User: The target is an MmcQ/YjbR family DNA-binding protein from Enterococcaceae.

Target sequence: MKDKIQYLKEEANKWPGATVVYREDWDCDYFGIEKKCFCMLGTNKAGDWVMTVKGDPEENEVLREQYPDVVPGYYANKTHWNSFLLENSSFTEEQLATFLRTSYVLVLGKLPKKLQLKYK

Starting minibinder sequence: GLLSARELRDALDELLISADFYLDFEEAKRVVEAVKRQLPGGATQAQVDEALRRVQTAAGVSEDDQQEIVELFEQIVASAAAQ

The two are predicted to dock like this:
């Protein structure tokens, strides 16, 4: 588990404008660009690791229907965000990083155009 | 539907916690407190949605974030009604 968490954090830190900061109030790692969240990575109350990311609403539904380890985003808009339960994940760490990248791209694409161009 | 003053306050408090995904905490706090001031006694869902959009527009929140926040509020209310 520690290696998977570290891998995801290291991959995200490579992306232009992306930061990963521990948020004590959420007890999770907050992944952001221009003060907008693209991932929350932490443990739920049961101590299980969860990666919560933004996705396309239709793709989010398909994933939830197909994989029991994908659920509507905890504490987030259930249409736009999915939570990935990492303890018995259906996905490799590389596949999880792809979902993480998709979230980063979606959030970046919603920034003002000037800021989007800054991170080409 | 119609939200009592208590139902509205409780849903807005939950929104404040969850809106931190989209807004920084001070921005989320300003939005929630402004809606509470405009609707102190309760309101219909439509009145709350309108107030959320009006307050967020005044705070400079992007249209996309406003839409996600309004939808999030609706989801919170729907979840509470199912209890």
């Amino acid at each position: 588990m520690k290696d998977k968490i570290q891998y995801l954090k290291e991959e995200a830190n490579k992306w232009p404008g992306a930061t990963v900061v521990y948020r004590e109030d959420w007890d999770c790692d907050y992944f952001g660009i221009e003060k907008k969240c693209f991932c929350m990575l932490g443990t739920n109350k049961a101590g299980d690791w969860v990666m919560t990311v933004k996705g396309d609403p239709e793709e989010n539904e398909v994933l939830r229907e197909q994989y029991p380890d994908v659920v509507p985003g905890y504490y987030a808009n259930k249409t736009h965000w999915n939570s990935f339960l990492l303890e018995n994940s259906s996905f490799t760490e590389e596949q999880l990083a792809t979902f993480l990248r998709t979230s980063y791209v979606l959030v970046l694409g919603k920034l003002p155009k000037k800021l989007q161009l800054k991170y080409k | 539907g119609l939200l009592s003053a208590r139902e509205l306050r409780d849903a807005l408090d939950e929104l404040l916690i969850s809106a931190d995904f989209y807004l920084d905490f001070e921005e989320a706090k300003r939005v929630v407190e402004a809606v509470k001031r405009q609707l102190p006694g309760g309101a219909t869902q439509a009145q709350v949605d309108e107030a959320l959009r009006r307050v967020q527009t005044a705070a400079g929140v992007s249209e996309d974030d406003q839409q996600e926040i309004v939808e999030l509020f609706e989801q919170i209310v729907a979840s509470a009604a199912a209890q």

Every structure and binding outcome here is a computed prediction, and nothing has been measured.

What happens with Y22K in the binder?

Advisor: Y22, on the binder's first helix, lies against target W81 and hydrogen bonds to it and to the backbone of target N77. Its own backbone bonds to target K36. The lysine variant ranks lower than the start and has no reliable placement on the target. Lysine probably cannot replace a ring that both packs and presents a hydroxyl, so Y22 stays.

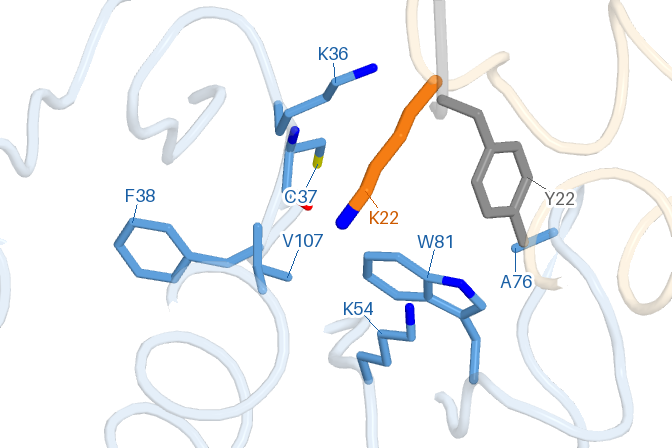
Y22K is laid onto the earlier design's pose, with the old side chain gray, the new one orange and target residues, including K36 and W81, blue. In every panel, a dashed line is a polar contact in that particular model; the text follows the consensus of the predictions, so the two can differ.

User: What about E68Y?

Advisor: On the binder's fourth helix, E68 forms a salt bridge with target K54, rests against target H80 and hydrogen bonds through its backbone to target N77. Tyrosine is predicted to impair binding, and the bound arrangement becomes uncertain. Losing the negative charge beside K54 is a likely cause.

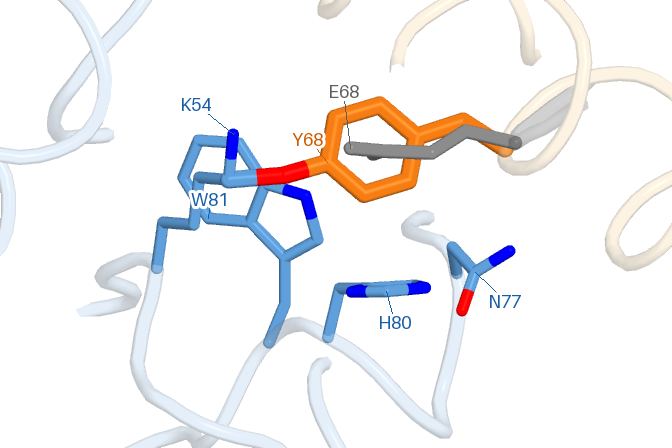
E68Y is shown with target K54, N77, H80 and W81.

User: How does Q75M fare?

Advisor: Binder Q75, further along that helix, touches target N77 and K78, with hydrogen bonds to N77 and the K78 backbone. Methionine is expected to hurt, and no dependable complex emerges. It has a similar length but lacks the amide, which suggests that the hydrogen bonds matter.

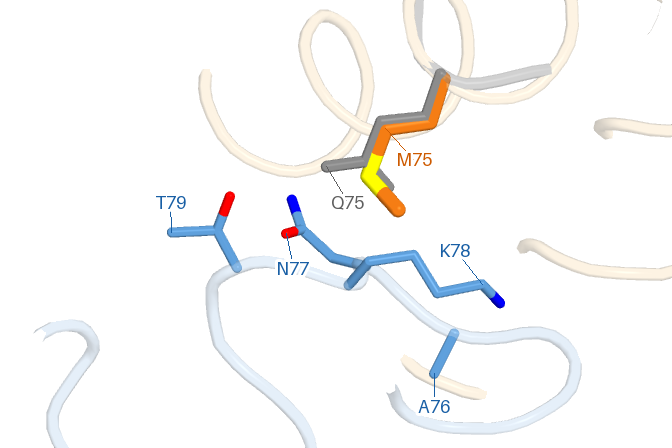
Q75M is overlaid on the earlier pose beside target N77, K78 and T79.

User: And Q75S?

Advisor: This replaces the same glutamine against target N77 and K78. The variant ranks lower than the start, with its position on the target unresolved. Serine can hydrogen bond, but it may be too short to reach this loop.

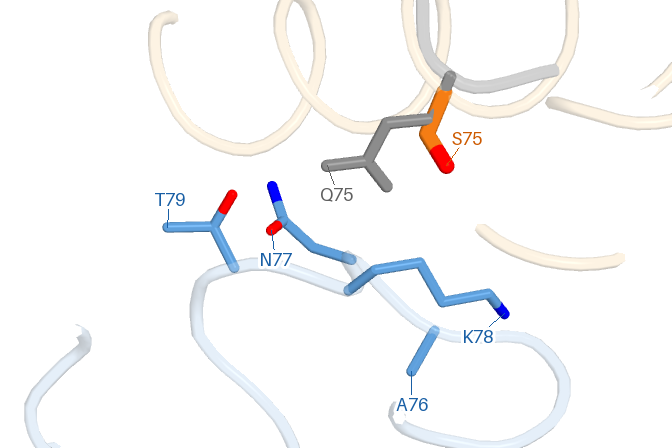
Q75S appears with the target loop from A76 to T79.

User: What does F21L do?

Advisor: F21, on the binder's first helix, sits among target C37, M40, T52, Y75, A76 and W81. Leucine is predicted to be harmless, ranking about level with the start. It touches only C37, M40 and A76, yet apparently fills enough of this largely hydrophobic pocket. With no gain, F21 is kept.

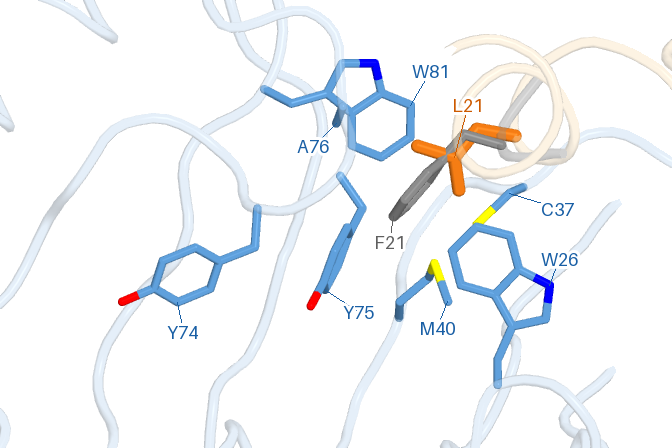
F21L is shown among target residues including C37, M40, A76 and W81.

User: What comes of L72T?

Advisor: L72, on the binder's fourth helix, leans on target A76. The threonine variant ranks higher and becomes the best design so far. T72 contacts target N77 and hydrogen bonds to it, so a small polar side chain seems to suit this loop. Elsewhere, binder I17 gains contact with target Y75, while binder E71 and Q75 lose their hydrogen bonds to N77, and Q75 stops packing against it.

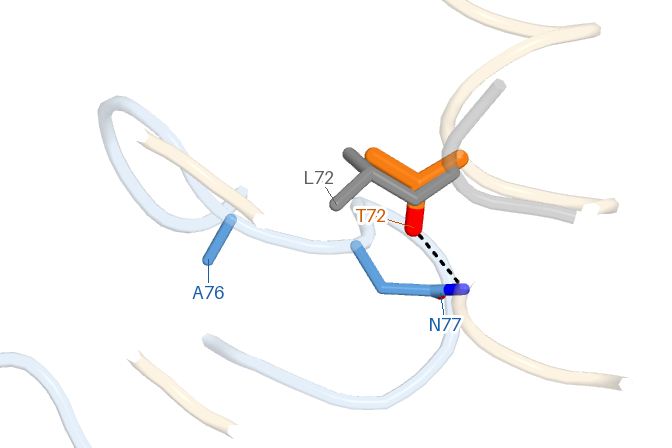
L72T is drawn beside target A76 and N77.

User: With T72 in place, what about Q75Y?

Advisor: Binder Q75 now lies against target K78 and hydrogen bonds to its backbone and to target T79. The tyrosine variant is expected to be a much weaker binder than the best design so far, and it cannot be placed with confidence. A rigid ring probably cannot reproduce the amide's bonding geometry.

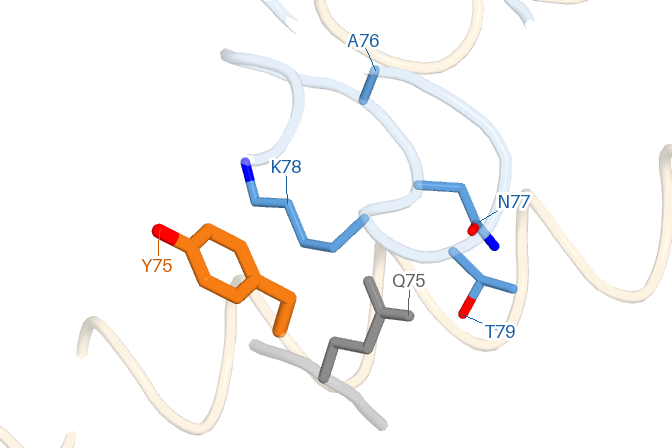
Q75Y is shown next to target N77, K78 and T79.

User: How does Q75W compare with the best design so far?

Advisor: The glutamine that bonds to target K78 and T79 gives way to tryptophan, and the variant ranks far lower. There is no trustworthy pose to inspect, but the indole may be too bulky to lie along the loop.

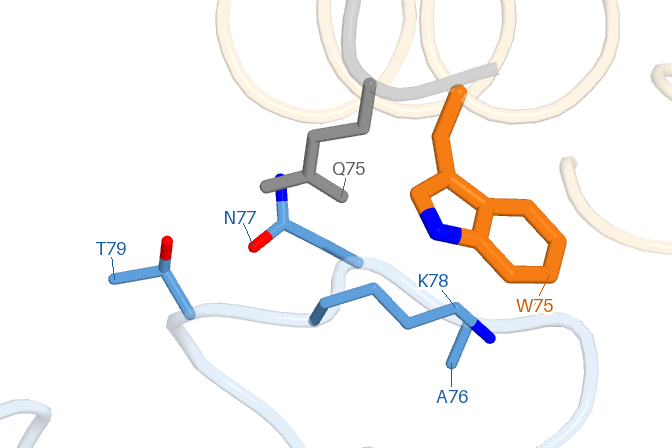
Q75W appears alongside target residues A76 through T79.

User: What is the prediction for Q75D?

Advisor: The starting point is again the glutamine's hold on target T79 and the K78 backbone. Aspartate is predicted to be very harmful, leaving the binding mode unclear. It is shorter and, when charged, cannot donate a hydrogen bond, and either difference could be responsible.

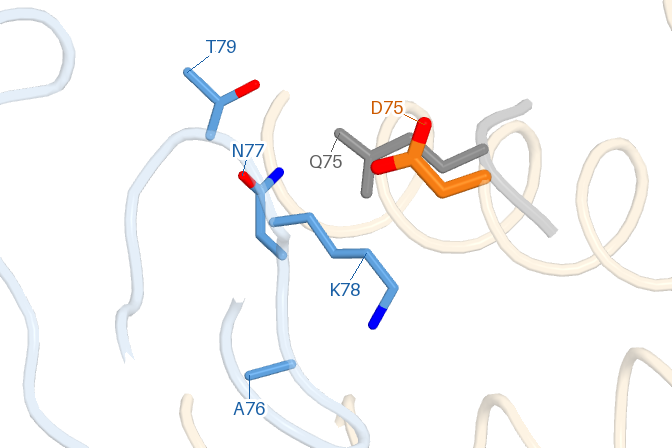
Q75D is drawn with target A76, N77, K78 and T79.

User: What happens with F21Q?

Advisor: Binder F21 still occupies the pocket formed by target C37, M40, T52, Y75, A76 and W81. Glutamine is expected to hurt badly, and the binder finds no convincing position. Burying a polar amide among these mostly nonpolar groups is probably costly.

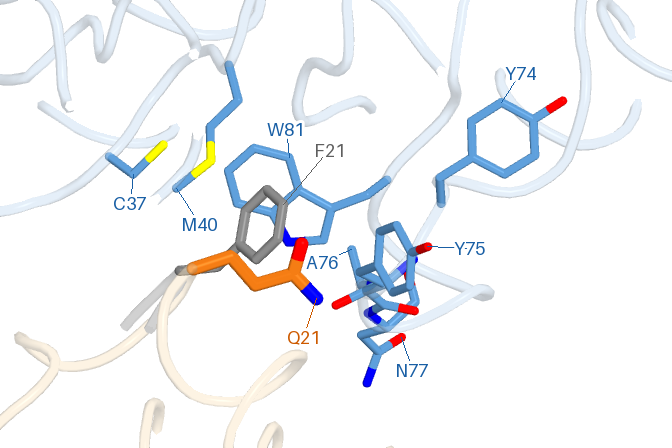
F21Q is superimposed on the earlier pose near target C37, M40, A76 and W81.

User: And Q75E?

Advisor: This turns the amide that bonds to target K78 and T79 into a carboxylate. The variant ranks far lower, without a reliable bound structure. Glutamate has almost the same shape as glutamine, so size is an unlikely explanation. The loop may need a hydrogen bond donor, for instance for the K78 backbone carbonyl, or may tolerate a negative charge poorly.

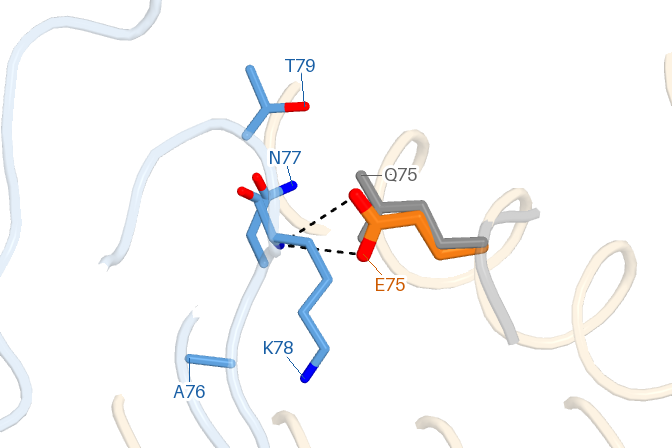
Q75E is shown by the target loop containing K78 and T79.

User: How does F21P turn out?

Advisor: It removes the binder ring nestled among target C37, M40, W81 and their neighbors. Proline is predicted to impair binding severely, and the model settles on no clear complex. It likely leaves much of the pocket empty and may also distort the first helix.

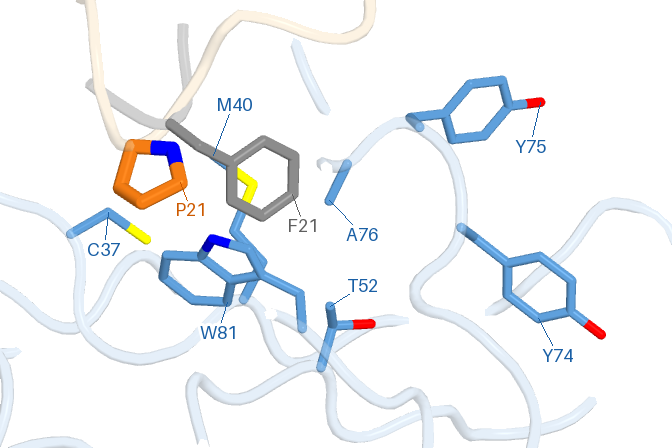
F21P is laid onto the earlier pose among target residues including C37, M40, T52 and W81.

User: What about D64E?

Advisor: D64, on the binder's fourth helix, makes a salt bridge with target K110. With glutamate, the design ranks lower, so D64 stays. E64 keeps the salt bridge and also rests against K110, so the contacts do not explain the drop.

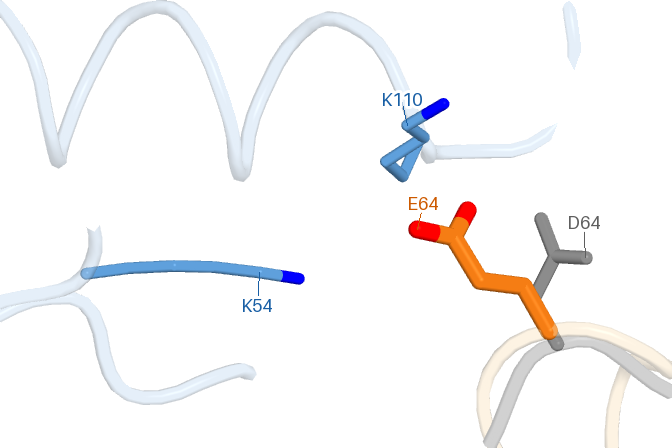
D64E is pictured with target K54 and K110.

User: What does F25P do?

Advisor: F25, on the binder's second helix, only grazes target R23. Proline is predicted to improve binding greatly, and L72T/F25P becomes the best design so far. P25 makes equally little contact with R23, so the interface offers no direct explanation. Proline might steady the backbone near the start of this helix, or removing a large, little-used ring might help.

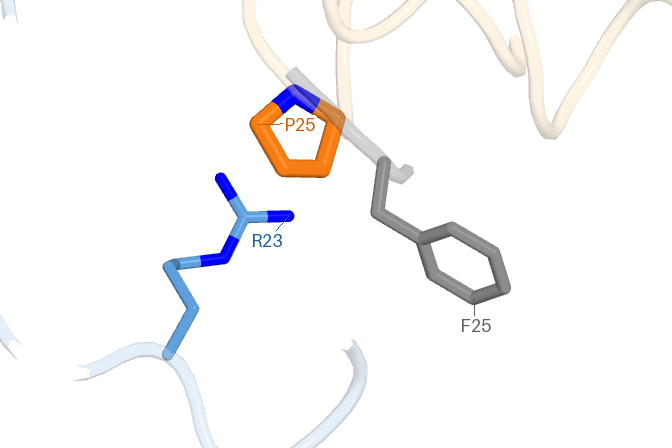
F25P is shown near target R23.

User: On that background, how does E68T fare?

Advisor: Binder E68 still pairs with target K54, touches H80 and bonds through its backbone to N77. The threonine variant is expected to be a far weaker binder, and its docking is uncertain. Like tyrosine, threonine removes the charge, which supports the idea that the salt bridge matters.

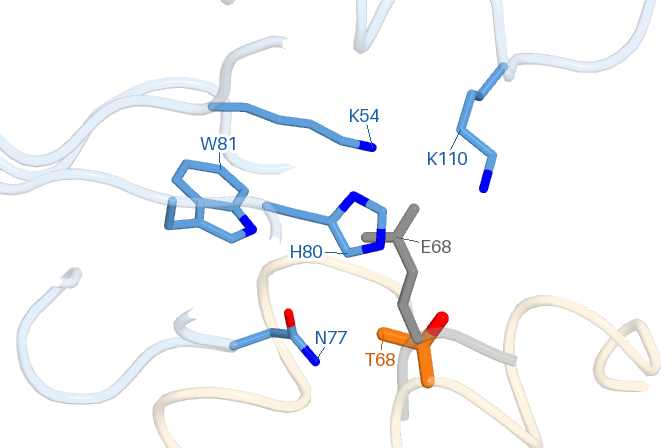
E68T appears with target residues including K54, N77 and H80.

User: And D64N?

Advisor: In the best design so far, binder D64 touches target K110 without a salt bridge. Asparagine leaves the ranking about the same and is not carried forward. N64 keeps that contact, suggesting that charge is dispensable here. Given the glutamate result, length may matter more.

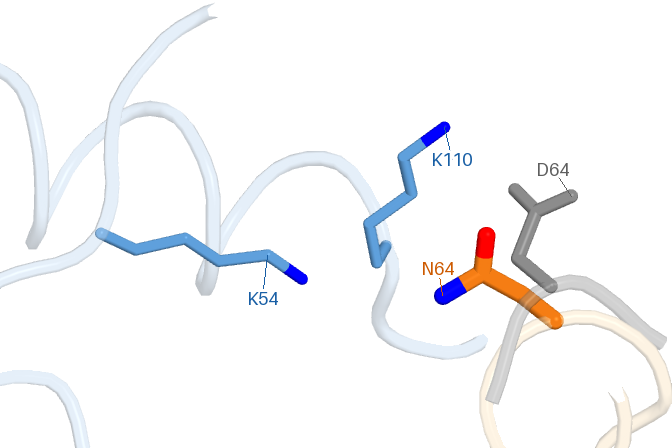
D64N is drawn beside target K54 and K110.

User: What happens with D20R?

Advisor: D20, on the binder's first helix, forms a salt bridge with target R23 and both touches and hydrogen bonds to target W26. It also sits near the like charge of target D25. Arginine is expected to help, making D20R/F25P/L72T the best design so far.

R20 gives up the salt bridge and hydrogen bond and lies against target W26 and M40. Binder P25 gains contact with W26, while binder I17 and F21 lose theirs. Relief of the repulsion from D25 and packing by the longer side chain plausibly outweigh the losses.

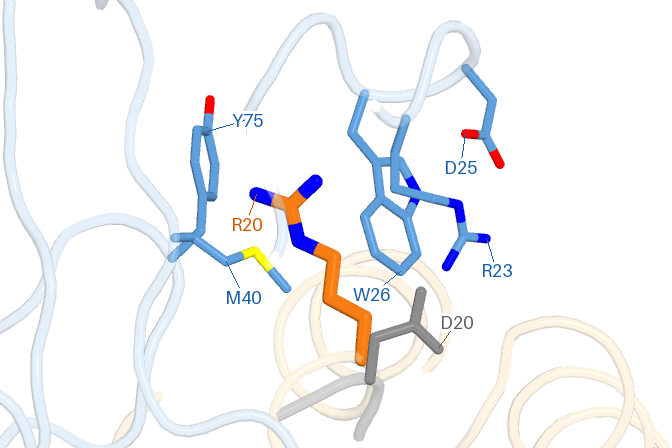
D20R is shown with target R23, D25, W26, M40 and Y75.

User: What is the outcome for F21I?

Advisor: Binder F21 now contacts target C37, M40, T52, A76 and W81. Isoleucine ranks far lower. It reaches only A76 and W81, and binder Y22 loses its backbone hydrogen bond to target K36. Leucine, tolerated in an earlier background, retained C37 and M40, so isoleucine's branching close to the backbone may be the wrong shape for this pocket.

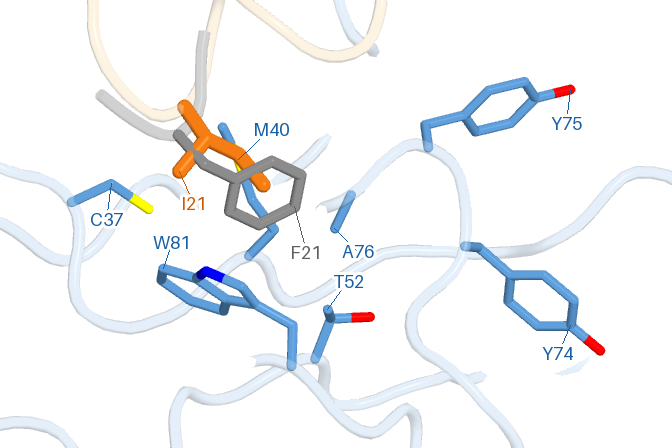
F21I is pictured among target residues including C37, M40, A76 and W81.

User: How about Q75R?

Advisor: Here binder Q75 rests on target N77 and K78 and hydrogen bonds to the K78 backbone and T79. Arginine is predicted to be very harmful, with no well-defined pose. It can donate hydrogen bonds, so donation alone seems insufficient. Its extra length, or its positive charge near K78, may interfere.

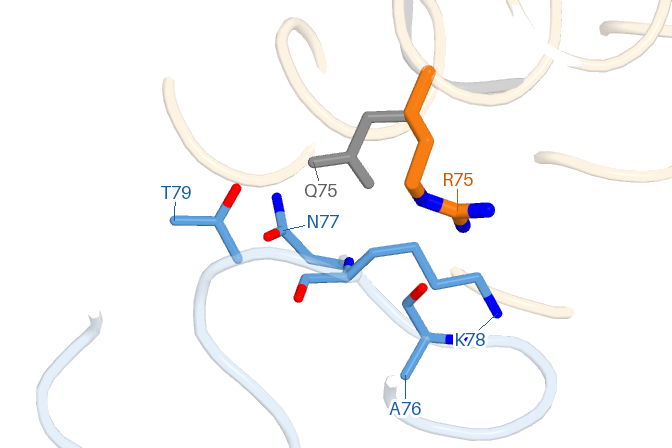
Q75R is overlaid on the earlier pose next to target N77, K78 and T79.

User: Which design is best overall?

Advisor: D20R/F25P/L72T is best. It ranks far higher than the start, and its interface is predicted with confidence.

Final sequence: GLLSARELRDALDELLISARFYLDPEEAKRVVEAVKRQLPGGATQAQVDEALRRVQTAAGVSEDDQQEIVETFEQIVASAAAQ

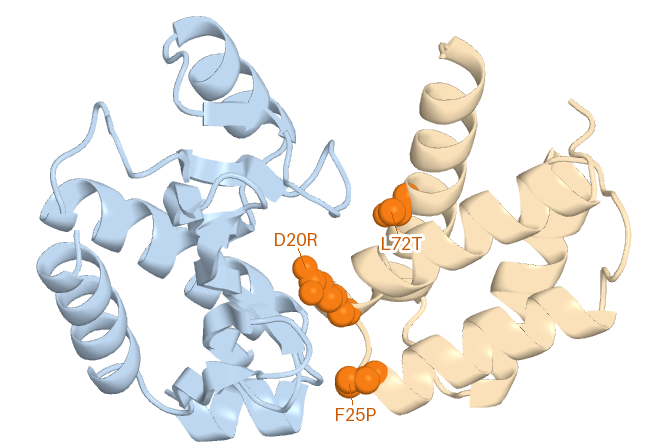
The whole final complex shows the target in pale blue and the binder in pale orange, with the changed side chains R20, P25 and T72 as orange spheres.

User: What does this target want from a binder?

Advisor: The predictions favor a hydrophobic anchor on the binder's first helix and well-matched polar groups on its fourth. Binder position 21 suits phenylalanine, with leucine tolerated in the starting design, to fill the pocket around target C37, M40 and W81. Binder Y22 adds hydrogen bonds to target K36 and W81. Beside target W26, arginine is favored over aspartate at binder position 20, and proline over phenylalanine at 25.

On the fourth helix, the predictions favor E68 opposite target K54, T72 against target N77, and Q75 along target K78 and T79. A short aspartate or asparagine serves at position 64, by target K110. Binder I17 and S18 meet target Y75, D65 pairs with target K36, and E71 bonds to target N77, though no variant tests these positions.

The predictions disfavor glutamine, proline or isoleucine at binder position 21, lysine at 22, glutamate at 64 and loss of the acid at 68. At 75 they favor keeping glutamine, since every replacement tried ranks lower, whether small, nonpolar, aromatic or charged.